# Designing an antibody Fv against SUMO1-B

The target is small ubiquitin-related modifier 1-B from Xenopus laevis.

Target sequence: MSDQEAKPSSEDLGDKKEGGDYIKLKVIGQDSSEIHFKVKMTTHLKKLKESYCQRQGVPMNSLRFLFEGQRISDHQTPKELGMEEEDVIEVYQEQTGG

Starting Fv, numbered sequentially along each chain: VH: QVQLQESGPGLVKPSETLSLTCTVSGFSIDISVLHWVRQAPGKGLEWLGVIIFGSNPHYNTPFTSRLTISVDTSKNQFSLKLSSVTAADTAVYYCARHASFLLDHWGQGTLVTVSS VL: EIVLTQSPDFQSVTPKEKVTITCRASQSVPKLLHWYQQKPDQSPKLLIKHAKRLASGIPSRFSGSGSGTDFTLTINSLEAEDAATYYCQQYHGNTMTFGQGTKLEIK

Predicted structure:
């Protein structure tokens, strides 16, 4: 289970893990709630999407994840997208036509 | 590359509806978050509203009764309509793309003058 | 609504000086405060994202800092081309606000 609950009034303590394979990403919903994930730079982001959806109790295909205005595909990695420590992923409801 | 371009009449009569279109390229509107921002001459930036994925608009409170933001996905365009305009609505109008809660790309802006 | 208040409204500056502009939020915001530069007759250009990260192509003489309610944009050795109006911006709950702007002019 993730031990990170999104309620960041920002944890500005400077306790950062420098170097290594992992970065912290902030996943922020439309209600401005935050959940933080620590991922390897080479991890397929499908794993982050699945973990978030499981935490929210919703199906995988019910949410849309964006980085810098672009939809994140399941096979993409933080490295491929040029993500850095504390980068932001936005989450929206997937919309169904008509 | 990502581009946004505003278009529409530069002159609108008082009490009529101001109507602008933003044509985008280099990205898809139906998976994007897009904003309208305006700037009266010599004044600061004023946020008007946002449309999320072409169908979920949110408007700045003073404009909720007069403003409509909508999308034409087939033309890769989104639009602004502001009804019942007055001289106070004279401004440069910008469309802009949302990325990570900021506006990373802006159109060049189009001046709309409200005058008899 | 989160109100952003910049200081000063206007400053006449000399090249090579260090310039500091502040932005105060009416409520605590995450580190999701951003800065834009706007030159006369141009669109705003993203300058600083997430309080402290330089946008692509922005010279290193620009820096940002702050958290909570108090944020600062610093220009460390002003150049003539930095004469512009600067805006801070935040987005929360599907609502965006800008500061009123700070205009820098060259003496």
């Amino acid at each position: 289970m993730s031990d990170q609950e999104a309620k960041p009034s920002s944890e500005d303590l400077g306790d950062k893990k420098e170097g290594g394979d992992y970065i912290k990403l902030k996943v922020i919903g439309q209600d401005s709630s935050e959940i933080h994930f620590k991922v390897k730079m080479t991890t397929h982001l499908k794993k982050l999407k699945e973990s978030y959806c499981q935490r929210q109790g919703v199906p995988m295909n019910s949410l849309r994840f964006l980085f810098e205005g672009q939809r994140i595909s399941d096979h993409q990695t933080p490295k491929e997208l040029g993500m850095e420590e504390e980068d932001v992923i936005e989450v929206y409801q997937e919309q169904t036509g008509g | 590359q990502v581009q946004l371009q505003e278009s529409g009449p530069g002159l609108v009569k008082p009490s009529e509806t101001l109507s602008l279109t933003c044509t985008v390229s280099g990205f898809s509107i139906d998976i994007s978050v897009l904003h309208w921002v305006r700037q009266a001459p010599g004044k600061g930036l004023e946020w008007l509203g946002v449309i999320i994925f072409g169908s979920n608009p949110h408007y700045n409170t003073p404009f909720t009764s007069r403003l409509t933001i909508s999308v034409d996905t087939s033309k890769n365009q989104f639009s602004l309509k502001l009804s019942s305009v007055t001289a106070a609505d004279t401004a440069v109008y910008y469309c802009a793309r949302h990325a990570s809660f900021l506006l990373d790309h802006w159109g060049q802006g189009t001046l709309v003058t409200v005058s008899s | 609504e989160i109100v952003l208040t910049q200081s000063p409204d206007f400053q006449s500056v000399t090249p090579k000086e260090k310039v500091t502009i502040t932005c105060r939020a009416s409520q605590s915001v995450p580190k999701l405060l951003h800065w834009y530069q706007q030159k006369p007759d141009q669109s705003p250009k993203l300058l600083i994202k997430h309080a402290k990260r330089l946008a692509s192509g922005i010279p290193s003489r620009f820096s940002g800092s702050g958290s909570g309610t108090d944020f600062t944009l610093t220009i460390n050795s002003l150049e003539a081309e930095d004469a512009a109006t600067y805006y801070c911006q935040q987005y929360h709950g599907n609502t965006m606000t800008f500061g009123q702007g700070t205009k820098l002019e060259i003496k």

Every structure and every effect on binding described here is a computer prediction, not a measurement.

## VH CDR2 and the surface around target R64

Round 1. What happens when the starting design receives VH F53L and VL H92Q?

Result: A predicted loss is likely, so the starting design stays. VH F53 rests against target R64, L66 and Y92, whereas the smaller leucine meets Q95 in a shifted pose. VL Q92 loses the histidine's hydrogen bond to target S32. Either mutation could be responsible.

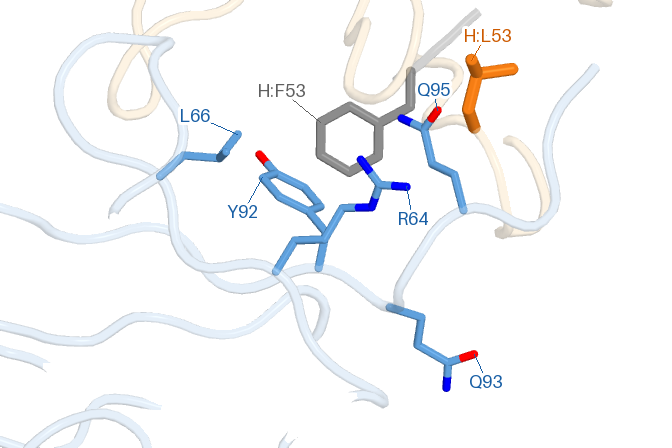
VH F53L beside target R64, L66, Y92 and Q95, with the old side chain gray, the new one orange and target residues blue. Throughout, dashed lines are the polar contacts of just the one model drawn; the description keeps to bonds found in a majority of the models.

Round 2. How do VH F53K and H98Q fare with VL P30G and N94L?

Result: They are predicted to be tolerated, but are not kept. VH K53 trades aromatic packing for hydrogen bonds to target R64 and Q95, and VH Q98 bonds to target Y92 as well as E90. Losing the bond between VL H92 and target S32 may offset these additions.

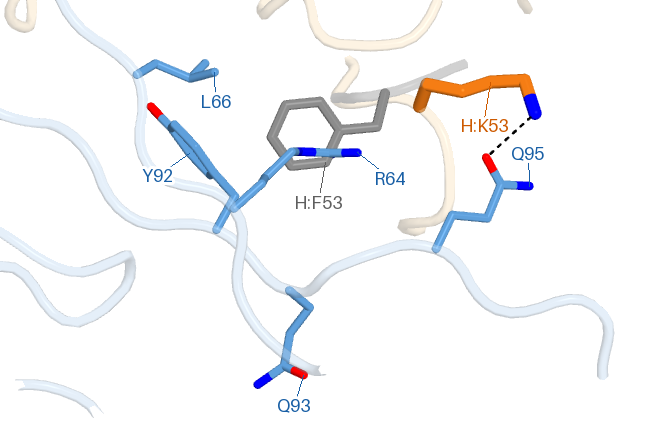
VH F53K near target R64, L66, Y92 and Q95.

Round 3. What about VH F53T and S100H with VL H50F?

Result: The modelled interface deteriorates sharply, and the set is dropped. Beforehand, VH F53 covers target L66 and its neighbours, VH S100 makes a backbone hydrogen bond with target E90, and VL H50 lies against target V88. The mutant cannot be placed reliably, so its contacts offer no explanation.

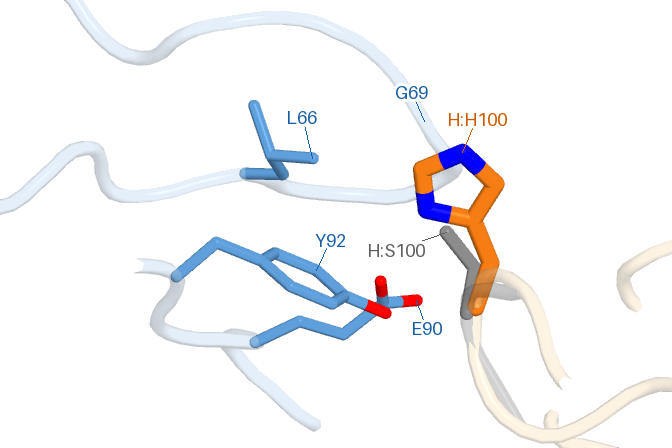
VH S100H near target L66, G69, E90 and Y92, with the old binder laid onto the new pose.

Round 4. What follows from VH I31D and F53H with VL R53K?

Result: The prediction is essentially unchanged, and the starting design remains. VH D31 forms a salt bridge with target R71, which isoleucine only grazes. VH H53 hydrogen-bonds to target R64 and Q95 but gives up packing against L66 and Y92. VL K53 preserves the salt bridges to target E84 and D87.

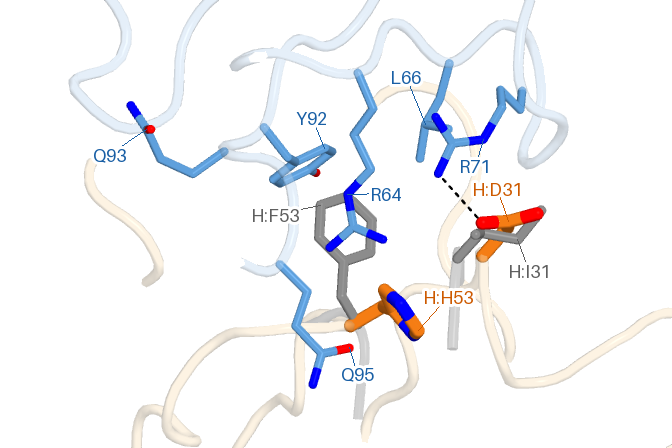
VH F53H and I31D with target R64, L66, R71, Y92 and Q95.

## The CDR3 loops and their neighbours

Round 5. How does the interface respond to VH S55I and N56T with VL G93N?

Result: It improves in the model, making this the best design so far. VL N93 packs against target D31 and makes a backbone hydrogen bond with S32, where glycine makes little contact. VH I55 replaces a hydrogen bond to target Q95 with packing, while VH 56 stays peripheral. The larger contact surface plausibly helps.

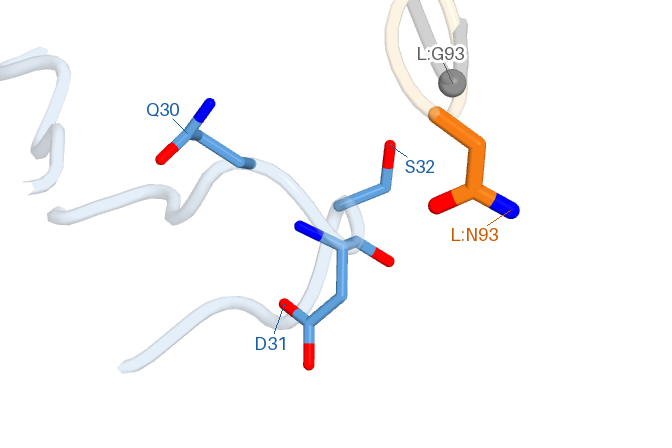
VL G93N beside target Q30, D31 and S32.

Round 6. What do VH F53R and F101Y do alongside VL P30R and K31S?

Result: They bring a large predicted loss and are discarded. VH F101 normally sits against target I28, V88 and E90, where an added hydroxyl might fit poorly, and VH R53 could repel target R64. Without a dependable pose, both ideas are conjecture.

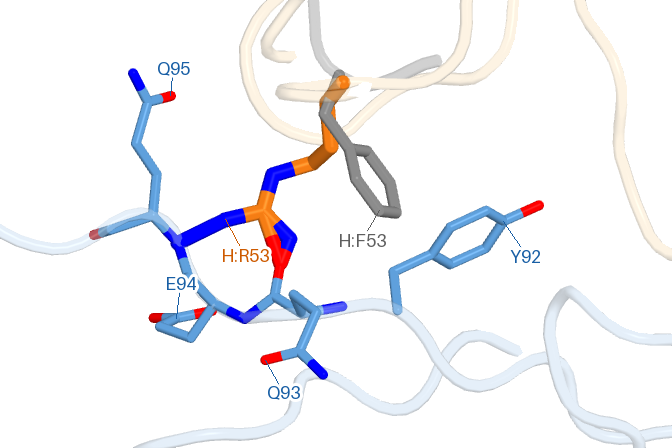
VH F53R near target Y92, Q93, E94 and Q95, with the old binder laid onto the new pose.

## VH contacts with target R64, R71 and Q95

Round 7. What if VH I31D is paired with VL P30N?

Result: The pair is predicted to be strongly advantageous and is carried forward. VH D31 turns a marginal contact into salt bridges with target R64 and R71, while VL 30 still only brushes the target. Charge pairing is the likely reason, though I31D brings no net gain in round 4, where it has different partners and bridges only R71.

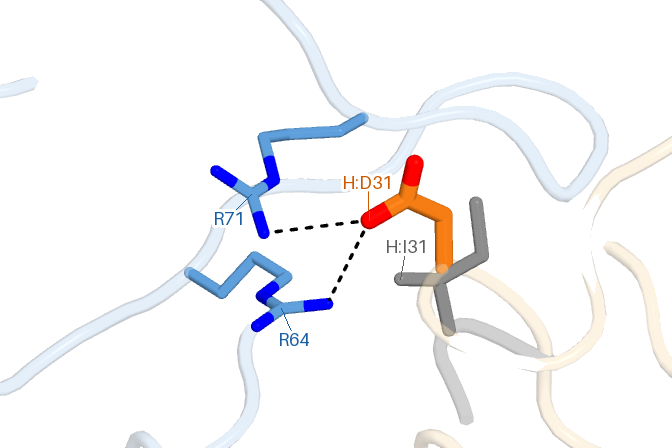
VH I31D with target R64 and R71.

Round 8. Where do VH F53L, I55R and H98N lead with VL R53K?

Result: The modelled interface holds level, and nothing is adopted. VH L53 loses the ring's packing against target L66 and Y92, while VH R55 adds a hydrogen bond to the target Q95 backbone. VH N98 retains the bonds to target E90 and Y92, suggesting that an amide can replace histidine here.

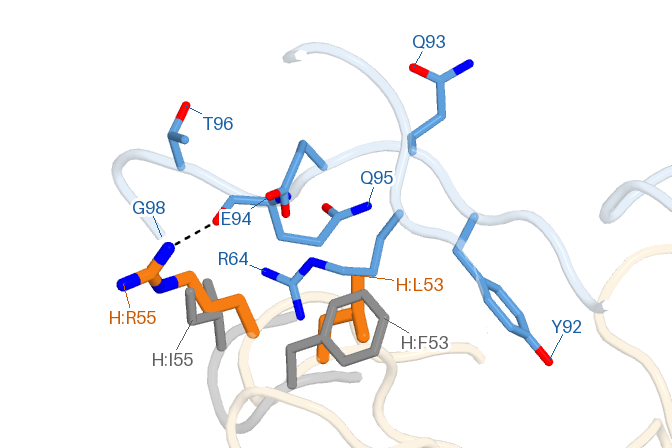
VH F53L and I55R near target R64, Y92, Q95 and G98.

Round 9. What comes of VH D31G with VL S28Y and N30H?

Result: The mutations are predicted to be tolerated, leaving the best design so far in place. Glycine gives up the salt bridges to target R64 and R71, but VL Y28 now engages target K7 and VL H30 leans on target S32. These additions may compensate.

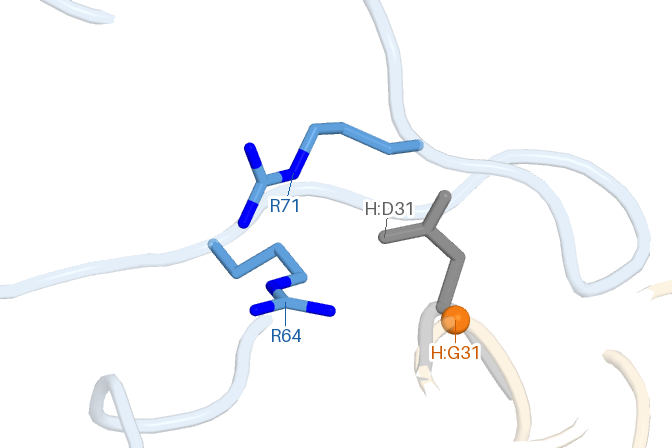
VH D31G beside target R64 and R71.

Round 10. How do VH F53L and I55R behave with VL N30G?

Result: A slight predicted loss rules them out. Of the phenylalanine's packing partners, VH L53 keeps only target R64. VH R55 bonds to the target G97 backbone, and VL G30 has no lasting contact. The same VH pair is neutral in round 8, so context seems to matter.

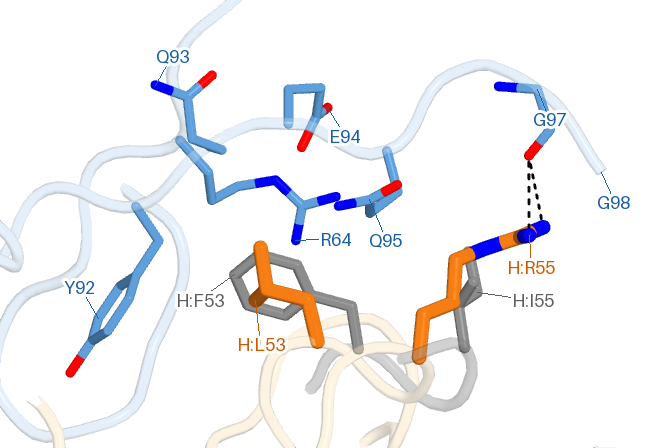
VH F53L and I55R with target R64, Y92, Q95 and G97.

Round 11. What is the effect of VH D31Y and I55Q with VL Y91M?

Result: The set is predicted to be damaging and is left behind. VH Y31 lies against target R64 and R71 but cannot pair with their charges, and VL M91 loses the hydrogen bond to target Y92. New bonds from VH Q55 to target Q95 and T96 apparently fail to compensate.

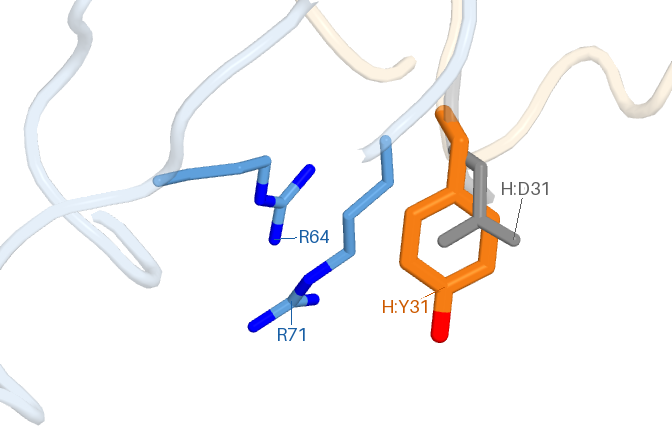
VH D31Y beside target R64 and R71.

## Around target E90 and Y92

Round 12. What happens with VH F53L and H98Q plus VL Y91F and N94L?

Result: There is a slight predicted gain, and all four join the best design so far. VH Q98 preserves the bonds to target E90 and Y92, VH L53 packs only against target R64, VL F91 loses its bond to target Y92, and VL 94 remains marginal. Elsewhere, VH D31 and S100 gain packing against target R71 and V88, respectively. These mixed changes do not clearly explain the gain.

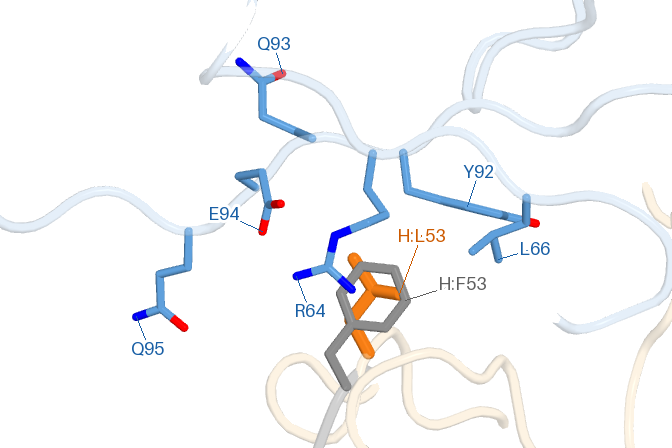
VH F53L near target R64, L66, Y92 and Q95.

## The CDR1 loops and the rim

Round 13. What do VH D30S and L102A with VL N30G change?

Result: Very little changes in the prediction, and they are not retained. VH S30 keeps the backbone hydrogen bond with target R64, which apparently needs no acidic side chain. VH 102 stays clear of the target, and VL 30 only skims it.

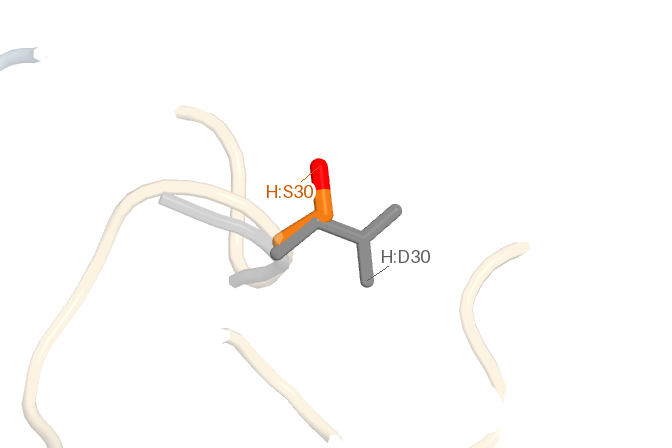
VH D30S, with no target residue close enough to be drawn.

Round 14. And if VH D30S comes with VH S28N?

Result: The pair is predicted to be neutral and is set aside. VH N28 gains a backbone hydrogen bond with target Q70 while VH S30 loses the one with target R64, possibly an even exchange.

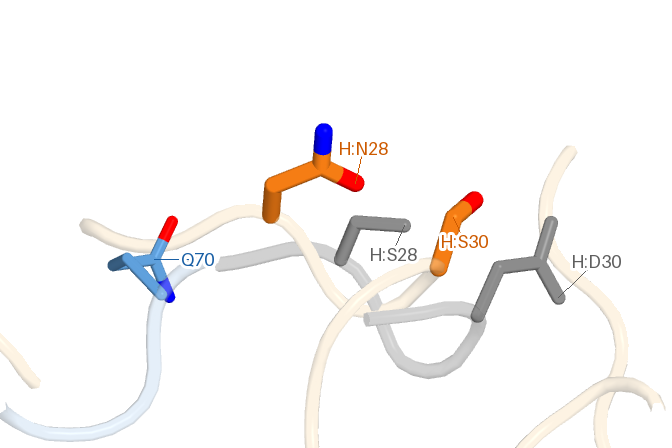
VH D30S and S28N with target Q70.

Round 15. How does VH D31Y fare with VH S100N?

Result: The modelled interface deteriorates slightly, so neither stays. Tyrosine hydrogen-bonds to target R71 but sacrifices the salt bridge to R64. VH N100 keeps the bonds to target E68 and E90 but loses packing against V88. Either loss could matter.

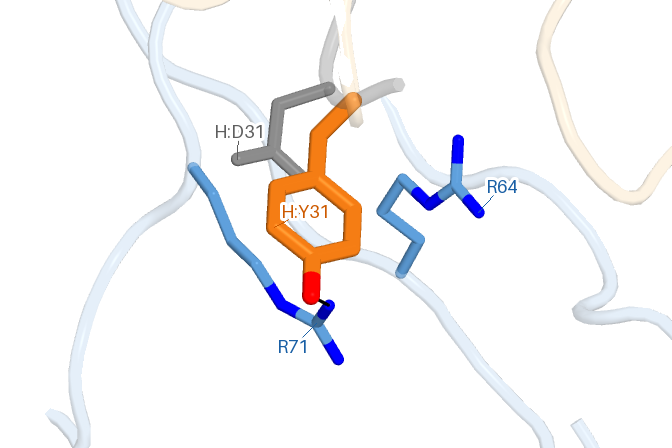
VH D31Y with target R64 and R71.

Round 16. What about VL S28N and L94H?

Result: They are predicted to be damaging and are rejected. Both positions go from glancing to closer contact, VL N28 with target Q4 and E5, and VL H94 with target Q30. The contacts do not explain the loss, a reminder that touching more of the target need not help.

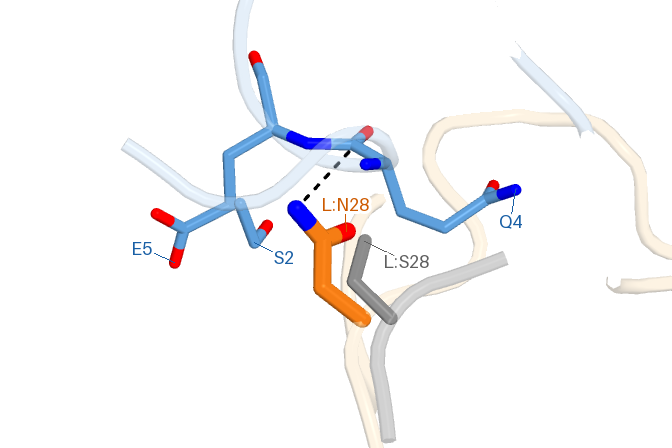
VL S28N near target S2, Q4 and E5.

## What this target wants from a binder

The best design overall comes from round 12, a large predicted gain over the start. It carries VH I31D, F53L, S55I, N56T and H98Q, with VL P30N, Y91F, G93N and N94L.

Final sequences: VH: QVQLQESGPGLVKPSETLSLTCTVSGFSIDDSVLHWVRQAPGKGLEWLGVIILGITPHYNTPFTSRLTISVDTSKNQFSLKLSSVTAADTAVYYCARQASFLLDHWGQGTLVTVSS VL: EIVLTQSPDFQSVTPKEKVTITCRASQSVNKLLHWYQQKPDQSPKLLIKHAKRLASGIPSRFSGSGSGTDFTLTINSLEAEDAATYYCQQFHNLTMTFGQGTKLEIK

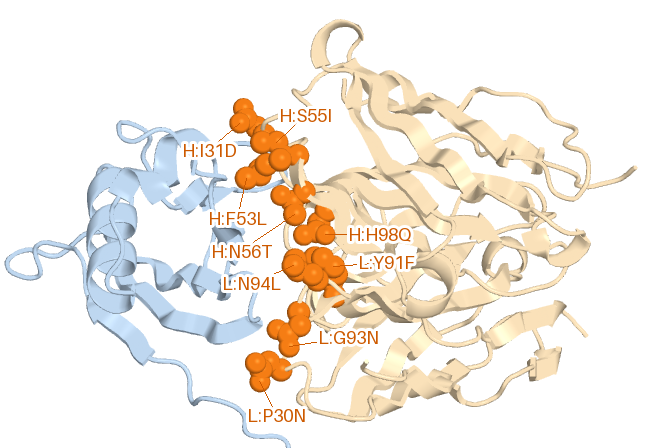
The final complex, with the target pale blue, the binder pale orange and side chains that differ from the start as orange spheres.

The predictions favor hydrophobic and aromatic cover over target I28 and V88, supplied by VH F101 with VL L32 and H50. Beside it, they favor a small polar residue at VH 100 and a hydrogen-bonding one at VH 98, facing target E68, E90 and Y92.

Around this centre, the favored designs match charges, with aspartate at VH 31 facing target R64 and R71, and arginine or lysine at VL 53 facing target D87. They also place VH I55 against target Q95 and VL N93 against target D31 and S32. VH 53 accepts several side chains near target R64, depending on accompanying mutations.

The predictions argue against tyrosine at VH 31 and, most strongly, against the combinations that alter VH 53 while enlarging VH 100 or 101. Because every round combines mutations, these preferences for individual positions remain inferences.